Mutating a nanobody against a Leptospira MORN repeat protein

The target is a MORN repeat protein from Leptospira, possibly a single domain of it.

Target sequence: MAYENGDRFDGEFFEDIKHGSGIYHYSNGDVFEGEYQFGYKEGPGVYRYANGDQYIGSYSKGKRQGLGKYIYFDGLILDGYWENNHLQGNAKIVNAKGSLVLEGTWKDSRWIGIAPTSSSTNTVEIPNP

Starting nanobody, numbered sequentially rather than by an antibody scheme: QVQLVESGGGSVQAGGSLRLSCAASGKFSSIKGVGWFRQAPGKEREGVAALLKRLGAPYYADSVKGRFTVSLDNAKNTVYLQMNSLKPEDTALYYCAAATEYGVRLLNPDNFAYWGQGTQVTVSA

Co-folded model of the target and the binder:
Amino acid sequence: MAYENGDRFDGEFFEDIKHGSGIYHYSNGDVFEGEYQFGYKEGPGVYRYANGDQYIGSYSKGKRQGLGKYIYFDGLILDGYWENNHLQGNAKIVNAKGSLVLEGTWKDSRWIGIAPTSSSTNTVEIPNP
Amino acid sequence: QVQLVESGGGSVQAGGSLRLSCAASGKFSSIKGVGWFRQAPGKEREGVAALLKRLGAPYYADSVKGRFTVSLDNAKNTVYLQMNSLKPEDTALYYCAAATEYGVRLLNPDNFAYWGQGTQVTVSA
């Protein structure tokens, strides 16, 4: 299906609503491949950004939810738990070879730190779908 | 190629503060990590603080946690080390370094491909 905004969907429908497996091509060059329920991303999926980044993991009601990996185009990987599009709690930062670079705590996609007594924290912006 | 130039070193009494700067020029877009190392006379070079450029995620040696802060100004391609509550044991030649790969053990000098000339920090009792 081709939309007026330049988006395209190739996949399954139930009563004219995206439902089942499909591939959604955004006009900006992003591509989502995965499961839909009643028009929303639901269950496993892969979101490929036009810039070469990608997300591989679970969705619920169109939002990143559950275990997932955010993979930067340069090979850095954020591996952790997502809630409402945001990385939350403990996560591993790994390189393209799968080796651990850092591990620490996140809240609302913001790096909190490695040790509870350290007050050093930086904010990280992770693009939302 | 990346060139790194440190500044901001000097002499200070114990308890004082200094801010080191490291101006990067050349292909800074290829850099994945930045860090600060130091070498006191008669000692091996040791990692002080490092930062993953993409994430802004800092990592510190235990000896400087809570006293030192590493940061990066991407608009100026400049790495900073804010050093507070300085001790005589912090006296060393401080080097800025840049990494082109995501290596393990972020404060391992073997992960860093480019190095500055160093800036001296002297802390008197």
């Amino acid at each position: 299906m081709a939309y007026e905004n330049g988006d395209r969907f190739d996949g399954e429908f139930f009563e004219d609503i995206k439902h089942g497996s499909g591939i959604y091509h955004y006009s900006n060059g992003d591509v989502f491949e995965g499961e839909y329920q009643f028009g929303y991303k639901e269950g496993p999926g892969v979101y490929r950004y036009a810039n070469g980044d990608q997300y591989i993991g679970s969705y619920s009601k169109g939002k990143r939810q559950g275990l997932g990996k955010y993979i930067y185009f340069d090979g850095l990987i954020l591996d952790g738990y997502w809630e409402n599009n945001h990385l939350q709690g403990n996560a591993k930062i790994v390189n393209a070879k799968g080796s651990l670079v850092l591990e620490g705590t996140w809240k609302d996609s913001r790096w909190i730190g490695i040790a509870p007594t350290s007050s050093s924290t930086n904010t990280v912006e992770i693009p939302n779908p | 190629q990346v060139q790194l130039v440190e500044s901001g070193g000097g002499s200070v009494q114990a308890g004082g503060s200094l801010r080191l700067s490291c101006a990067a020029s050349g292909k800074f877009s290829s850099i994945k990590g930045v860090g600060w190392f130091r070498q006191a006379p008669g000692k091996e070079r040791e990692g002080v603080a490092a930062l993953l450029k993409r994430l802004g995620a800092p990592y510190y040696a235990d000896s400087v946690k809570g006293r030192f802060t590493v940061s990066l100004d991407n608009a100026k391609n400049t790495v900073y080390l804010q050093m507070n509550s300085l001790k005589p044991e912090d006296t060393a030649l401080y080097y800025c370094a840049a990494a082109t790969e995501y290596g393990v053990r972020l404060l391992n000098p073997d992960n860093f491909a480019y190095w500055g000339q160093g800036t001296q920090v002297t802390v008197s009792a």

All structures here are computational predictions, and each outcome is calculated from the modelled interface, not measured.

Q: The binder's Y59, in CDR2, rests against the target's L102 and I114. What does Y59→S do?

A: It is predicted to be tolerated, leaving the starting design as the current lead. Serine only grazes target L102, so the ring's packing appears dispensable.

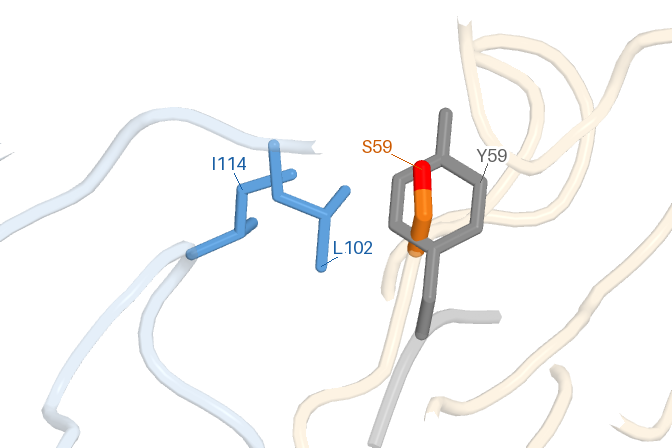
Y59→S near target L102 and I114, with the old side chain gray, the new one orange and target residues blue. Throughout, dashed lines are the polar contacts of just the one model drawn; a bond that most other predictions lack is treated as absent in the text.

Q: The binder's A57, also in CDR2, touches the target's W111. How does A57→I fare?

A: The modelled interaction gets much stronger, and this design becomes the current lead. Isoleucine keeps target W111 and reaches L102 and W106 too, probably filling hydrophobic space that alanine's methyl group leaves empty.

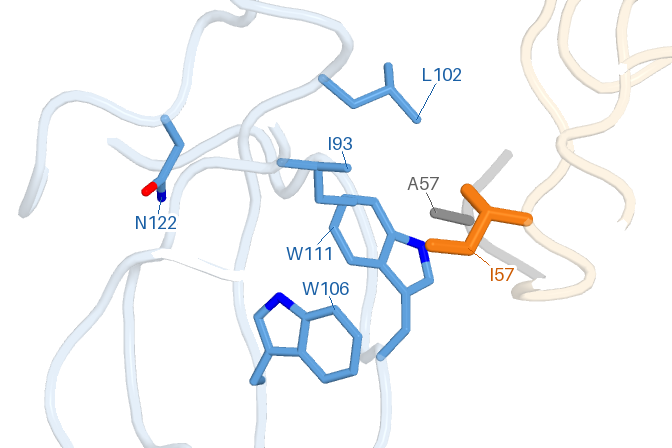
A57→I among target I93, L102, W106 and W111.

Q: In the binder, L55 (CDR2) lies against target Y72, L76 and I93, and I57 against L102, W106 and W111. What follows from L55→V with I57→F?

A: The pair is predicted to be severely damaging and is dropped. No reliable bound arrangement emerges. Valine may be too short or phenylalanine too bulky, but their effects cannot be separated.

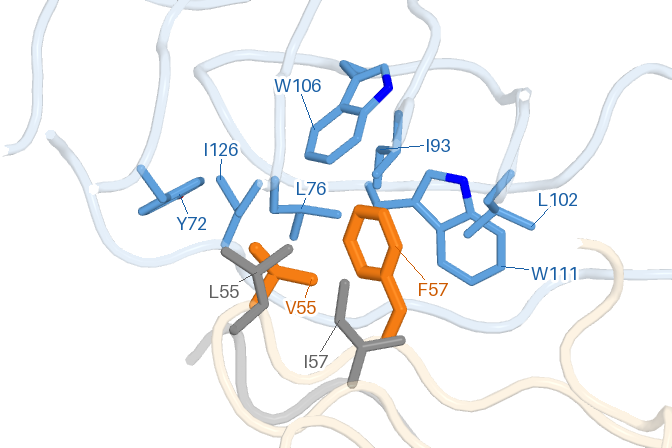
L55→V and I57→F with target Y72, L76, I93, L102, W106 and W111.

Q: The binder's R54 (CDR2) packs against target Y72, F73 and D74 and forms a salt bridge with D74, while its V104 (CDR3) touches target S99. What about R54→L with V104→Y?

A: This is a poorer predicted binder than the current lead. Leucine retains only target Y72, and tyrosine just brushes target L100. Losing the salt bridge is a plausible cost, though either mutation could contribute.

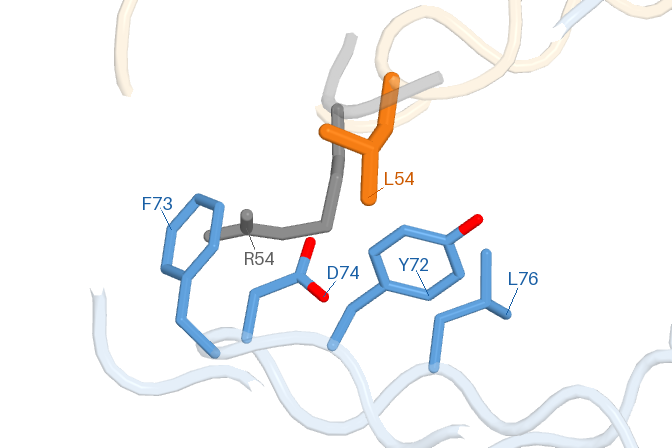
R54→L beside target Y72, F73 and D74.

Q: The binder's I57 meets target L102, W106 and W111. Its Y102 (CDR3) packs against target D74 and L76, hydrogen-bonds to D74, and makes a backbone hydrogen bond to N95. What do I57→V and Y102→L do together?

A: They are predicted to weaken binding, so the lead stands. Valine trades target L102 for I93, which binder L52 now touches too. Leucine keeps the backbone bond and meets target V101, but loses D74 and L76, and binder R54 stops packing against D74. Thinner contact around that aspartate may be part of the cost.

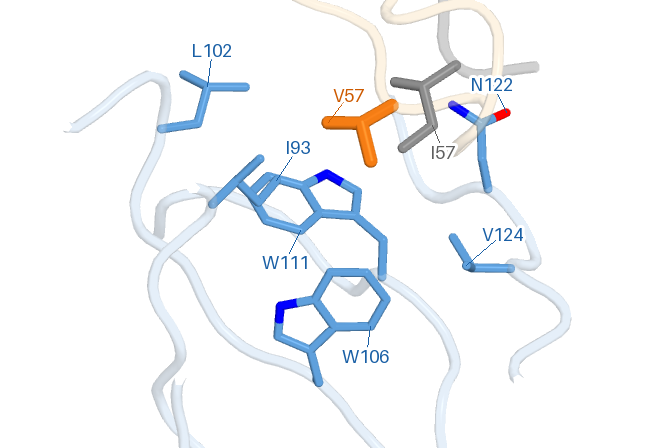
I57→V near target I93, L102, W106 and W111.

Q: The binder's L52 (CDR2) leans on target V101, and its V104 on target S99. How does L52→M with V104→R turn out?

A: The modelled interaction gets far weaker, and neither mutation is kept. Methionine holds target V101 and adds L76, while arginine still touches S99, so the contacts do not explain the decline.

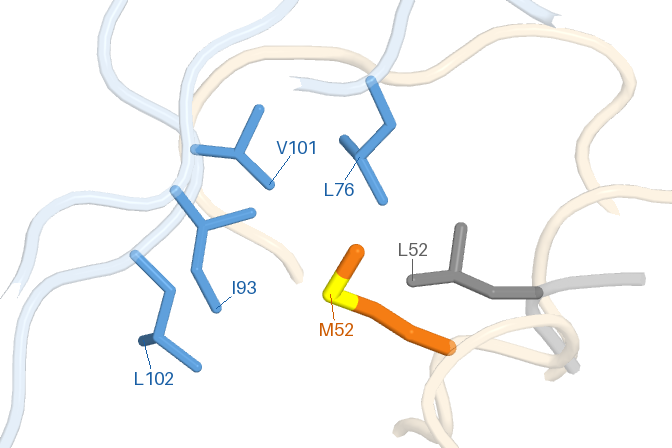
L52→M with target L76 and V101.

Q: The binder's R54 pairs with target D74, and its Y59 lies on target L102 and I114. What happens with R54→S and Y59→L?

A: They are predicted to diminish binding sharply and are discarded. The model finds no convincing placement for the nanobody. Since position 59 accepted serine earlier, suspicion falls on the lost arginine, though leucine at 59 is untested alone.

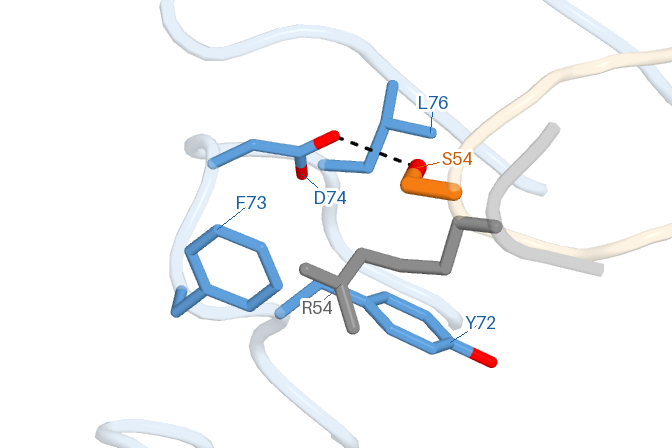
R54→S beside target Y72, F73 and D74.

Q: The binder's R54 touches two aromatic target residues, Y72 and F73, as well as D74. What does R54→Y do on its own?

A: It is predicted to be very damaging, so arginine stays. The complex can no longer be modelled with confidence. A rigid, neutral ring probably cannot replace a flexible chain that ends in a charge opposite to the aspartate's.

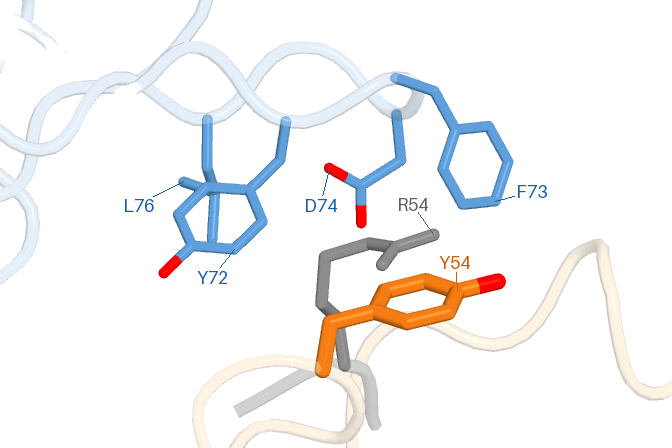
R54→Y beside target Y72, F73 and D74.

Q: With binder R54 making those same contacts, what does R54→K do?

A: Predicted binding is about unchanged, and the current lead remains. Lysine keeps target Y72 and the D74 salt bridge but gives up F73, while binder K32 (CDR1) comes to rest against D74. Positive charge seems to be the main requirement at 54.

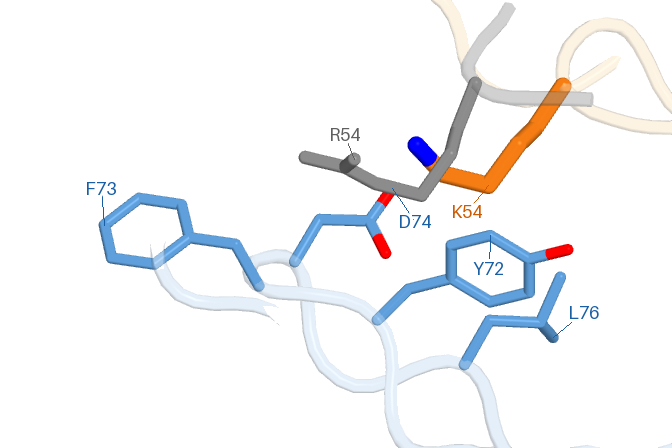
R54→K beside target Y72, F73 and D74.

Q: In the binder's CDR3, G103 skims target V101 and L107 has no lasting target contact. What is the effect of G103→A with L107→Y?

A: The modelled interaction gets weaker, and both are set aside. Neither new residue holds a target contact, although binder K32 gains one with D74. The cause may lie in loop shape, since glycine allows backbone angles that alanine disfavors.

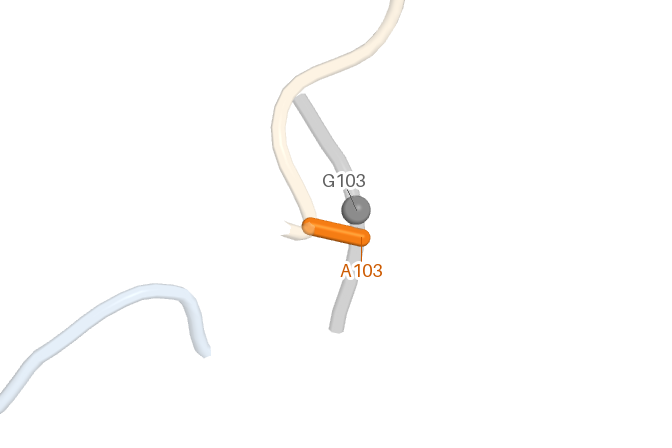
G103→A, with no target residue near enough to be drawn.

Q: The binder's L52 sits against target V101, while its R105 (CDR3) makes no consistent target contact. How do L52→I and R105→G fare?

A: They are predicted to boost binding, and both enter the current lead. I52 packs against target L102, which binder I57 relinquishes, and G105 still makes no consistent contact. Isoleucine's branching may fit better, or glycine may relax CDR3; this design cannot tell which.

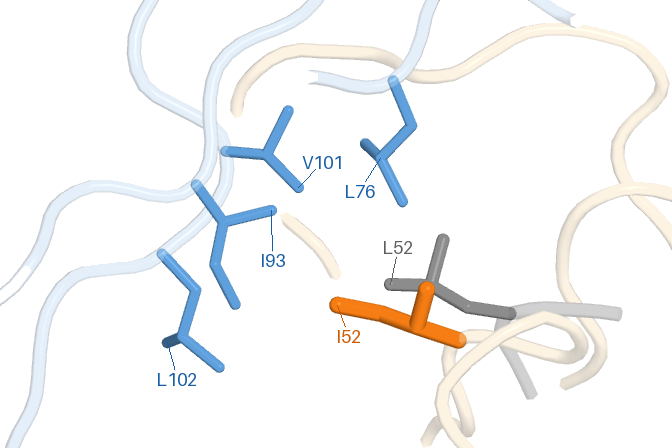
L52→I near target V101 and L102.

Q: The binder's V104 now lightly touches target S99 and L100. What does V104→Y do alone?

A: It gives a poorer predicted binder and is not adopted. Tyrosine makes the same faint contacts, and binder L55 loses target L78. The ring apparently adds bulk without useful packing, so it may also have contributed when paired with R54→L.

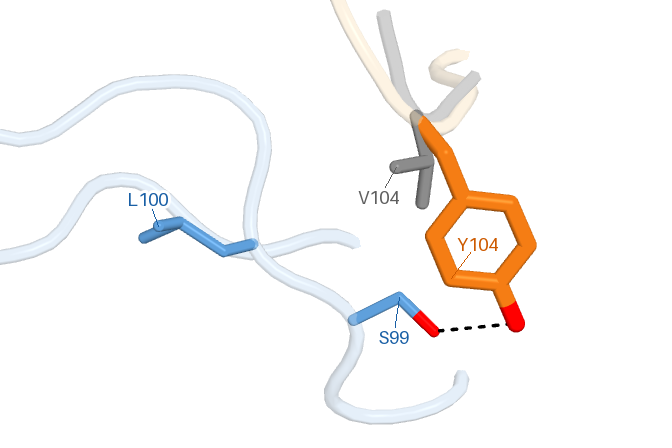
V104→Y beside target S99 and L100.

Q: The binder's I52 rests on target L102. What comes of I52→V?

A: It is predicted to weaken binding, so isoleucine is retained. Valine only brushes target L76, and binder I57 takes back L102. One carbon shorter, valine probably lacks the reach to pack well here.

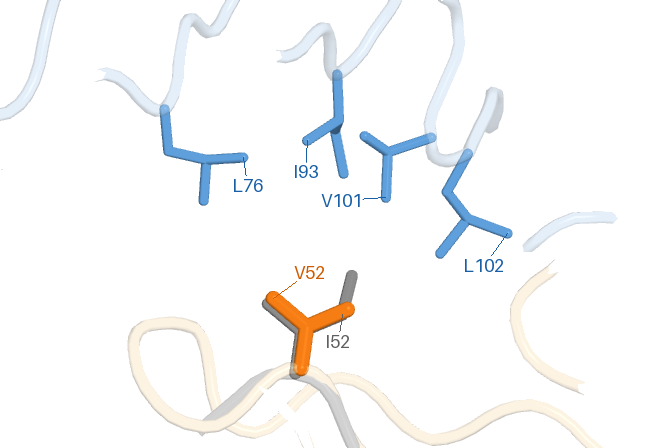
I52→V near target L76 and L102.

Q: The binder's V34 (CDR1) has no stable target contact, and its I52 meets target L102. What about V34→L with I52→L?

A: The modelled interaction gets weaker, leaving the lead in place. L34 stays out of contact, and L52 packs against target L76 instead. Binder I57 regains target L102, but binder L55 loses target L78 and binder L106 loses target V101. This fits a preference for isoleucine at 52, though V34→L could be responsible.

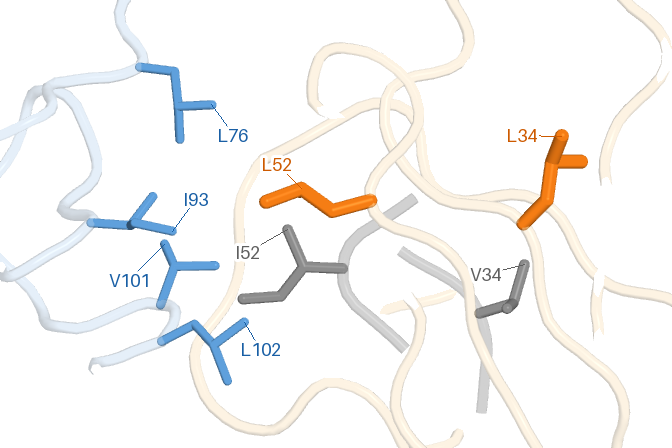
V34→L and I52→L, with target L76, V101 and L102.

Q: The binder's G56 (CDR2) makes a backbone hydrogen bond to target N122, and its Y102 engages target D74, L76 and N95. What do G56→A and Y102→P do?

A: They are predicted to diminish binding greatly and are not kept. Both backbone bonds survive, but proline exchanges target D74 and L76 for V101. Binder I52 gains target I93 and V101, and binder E101 gains N95, without compensating. The missing tyrosine contacts or strain in either loop could be the cause.

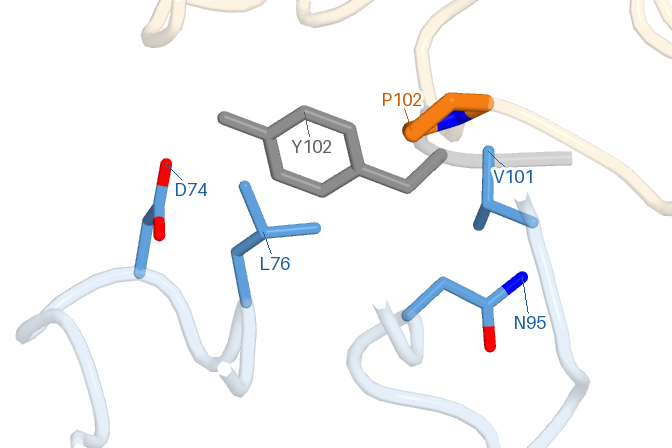
Y102→P near target D74, L76, N95 and V101.

The best design overall carries L52→I, A57→I and R105→G. It is a far better predicted binder than the start, with a confidently modelled interface.

Final sequence: QVQLVESGGGSVQAGGSLRLSCAASGKFSSIKGVGWFRQAPGKEREGVAALIKRLGIPYYADSVKGRFTVSLDNAKNTVYLQMNSLKPEDTALYYCAAATEYGVGLLNPDNFAYWGQGTQVTVSA

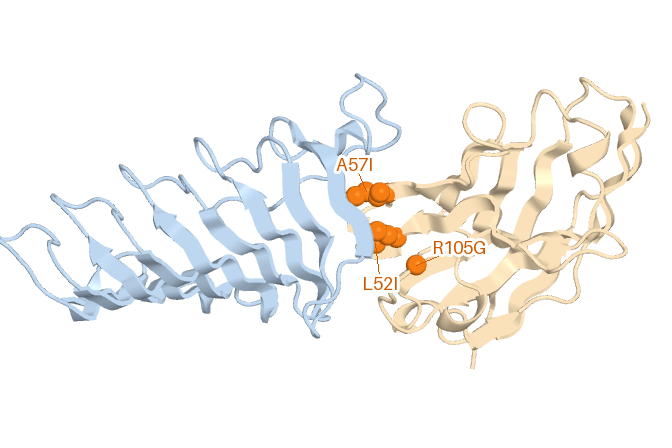
The final complex, with the target pale blue, the binder pale orange and side chains that differ from the start as orange spheres.

The predictions favor a hydrophobic CDR2 against the target's strands: isoleucine at 57 on target W106 and W111, isoleucine at 52 on target L102, and leucine at 55 on target Y72, L76, L78 and I93. Binder L106 adds packing against target V101 and L102, while the ring at binder 59 seems optional.

At target D74, they favor arginine or lysine at binder 54, with binder Y102 supplying a hydrogen bond and packing. Binder G56 and Y102 also make backbone bonds to target N122 and N95. The support for keeping L55, G56 and Y102 comes from their contacts and from paired mutations only. The predictions argue against a neutral residue at 54, shortening 52 or 57 to alanine-like or valine-sized side chains, and tyrosine at 104, although valine at 57 was tried only in a pair.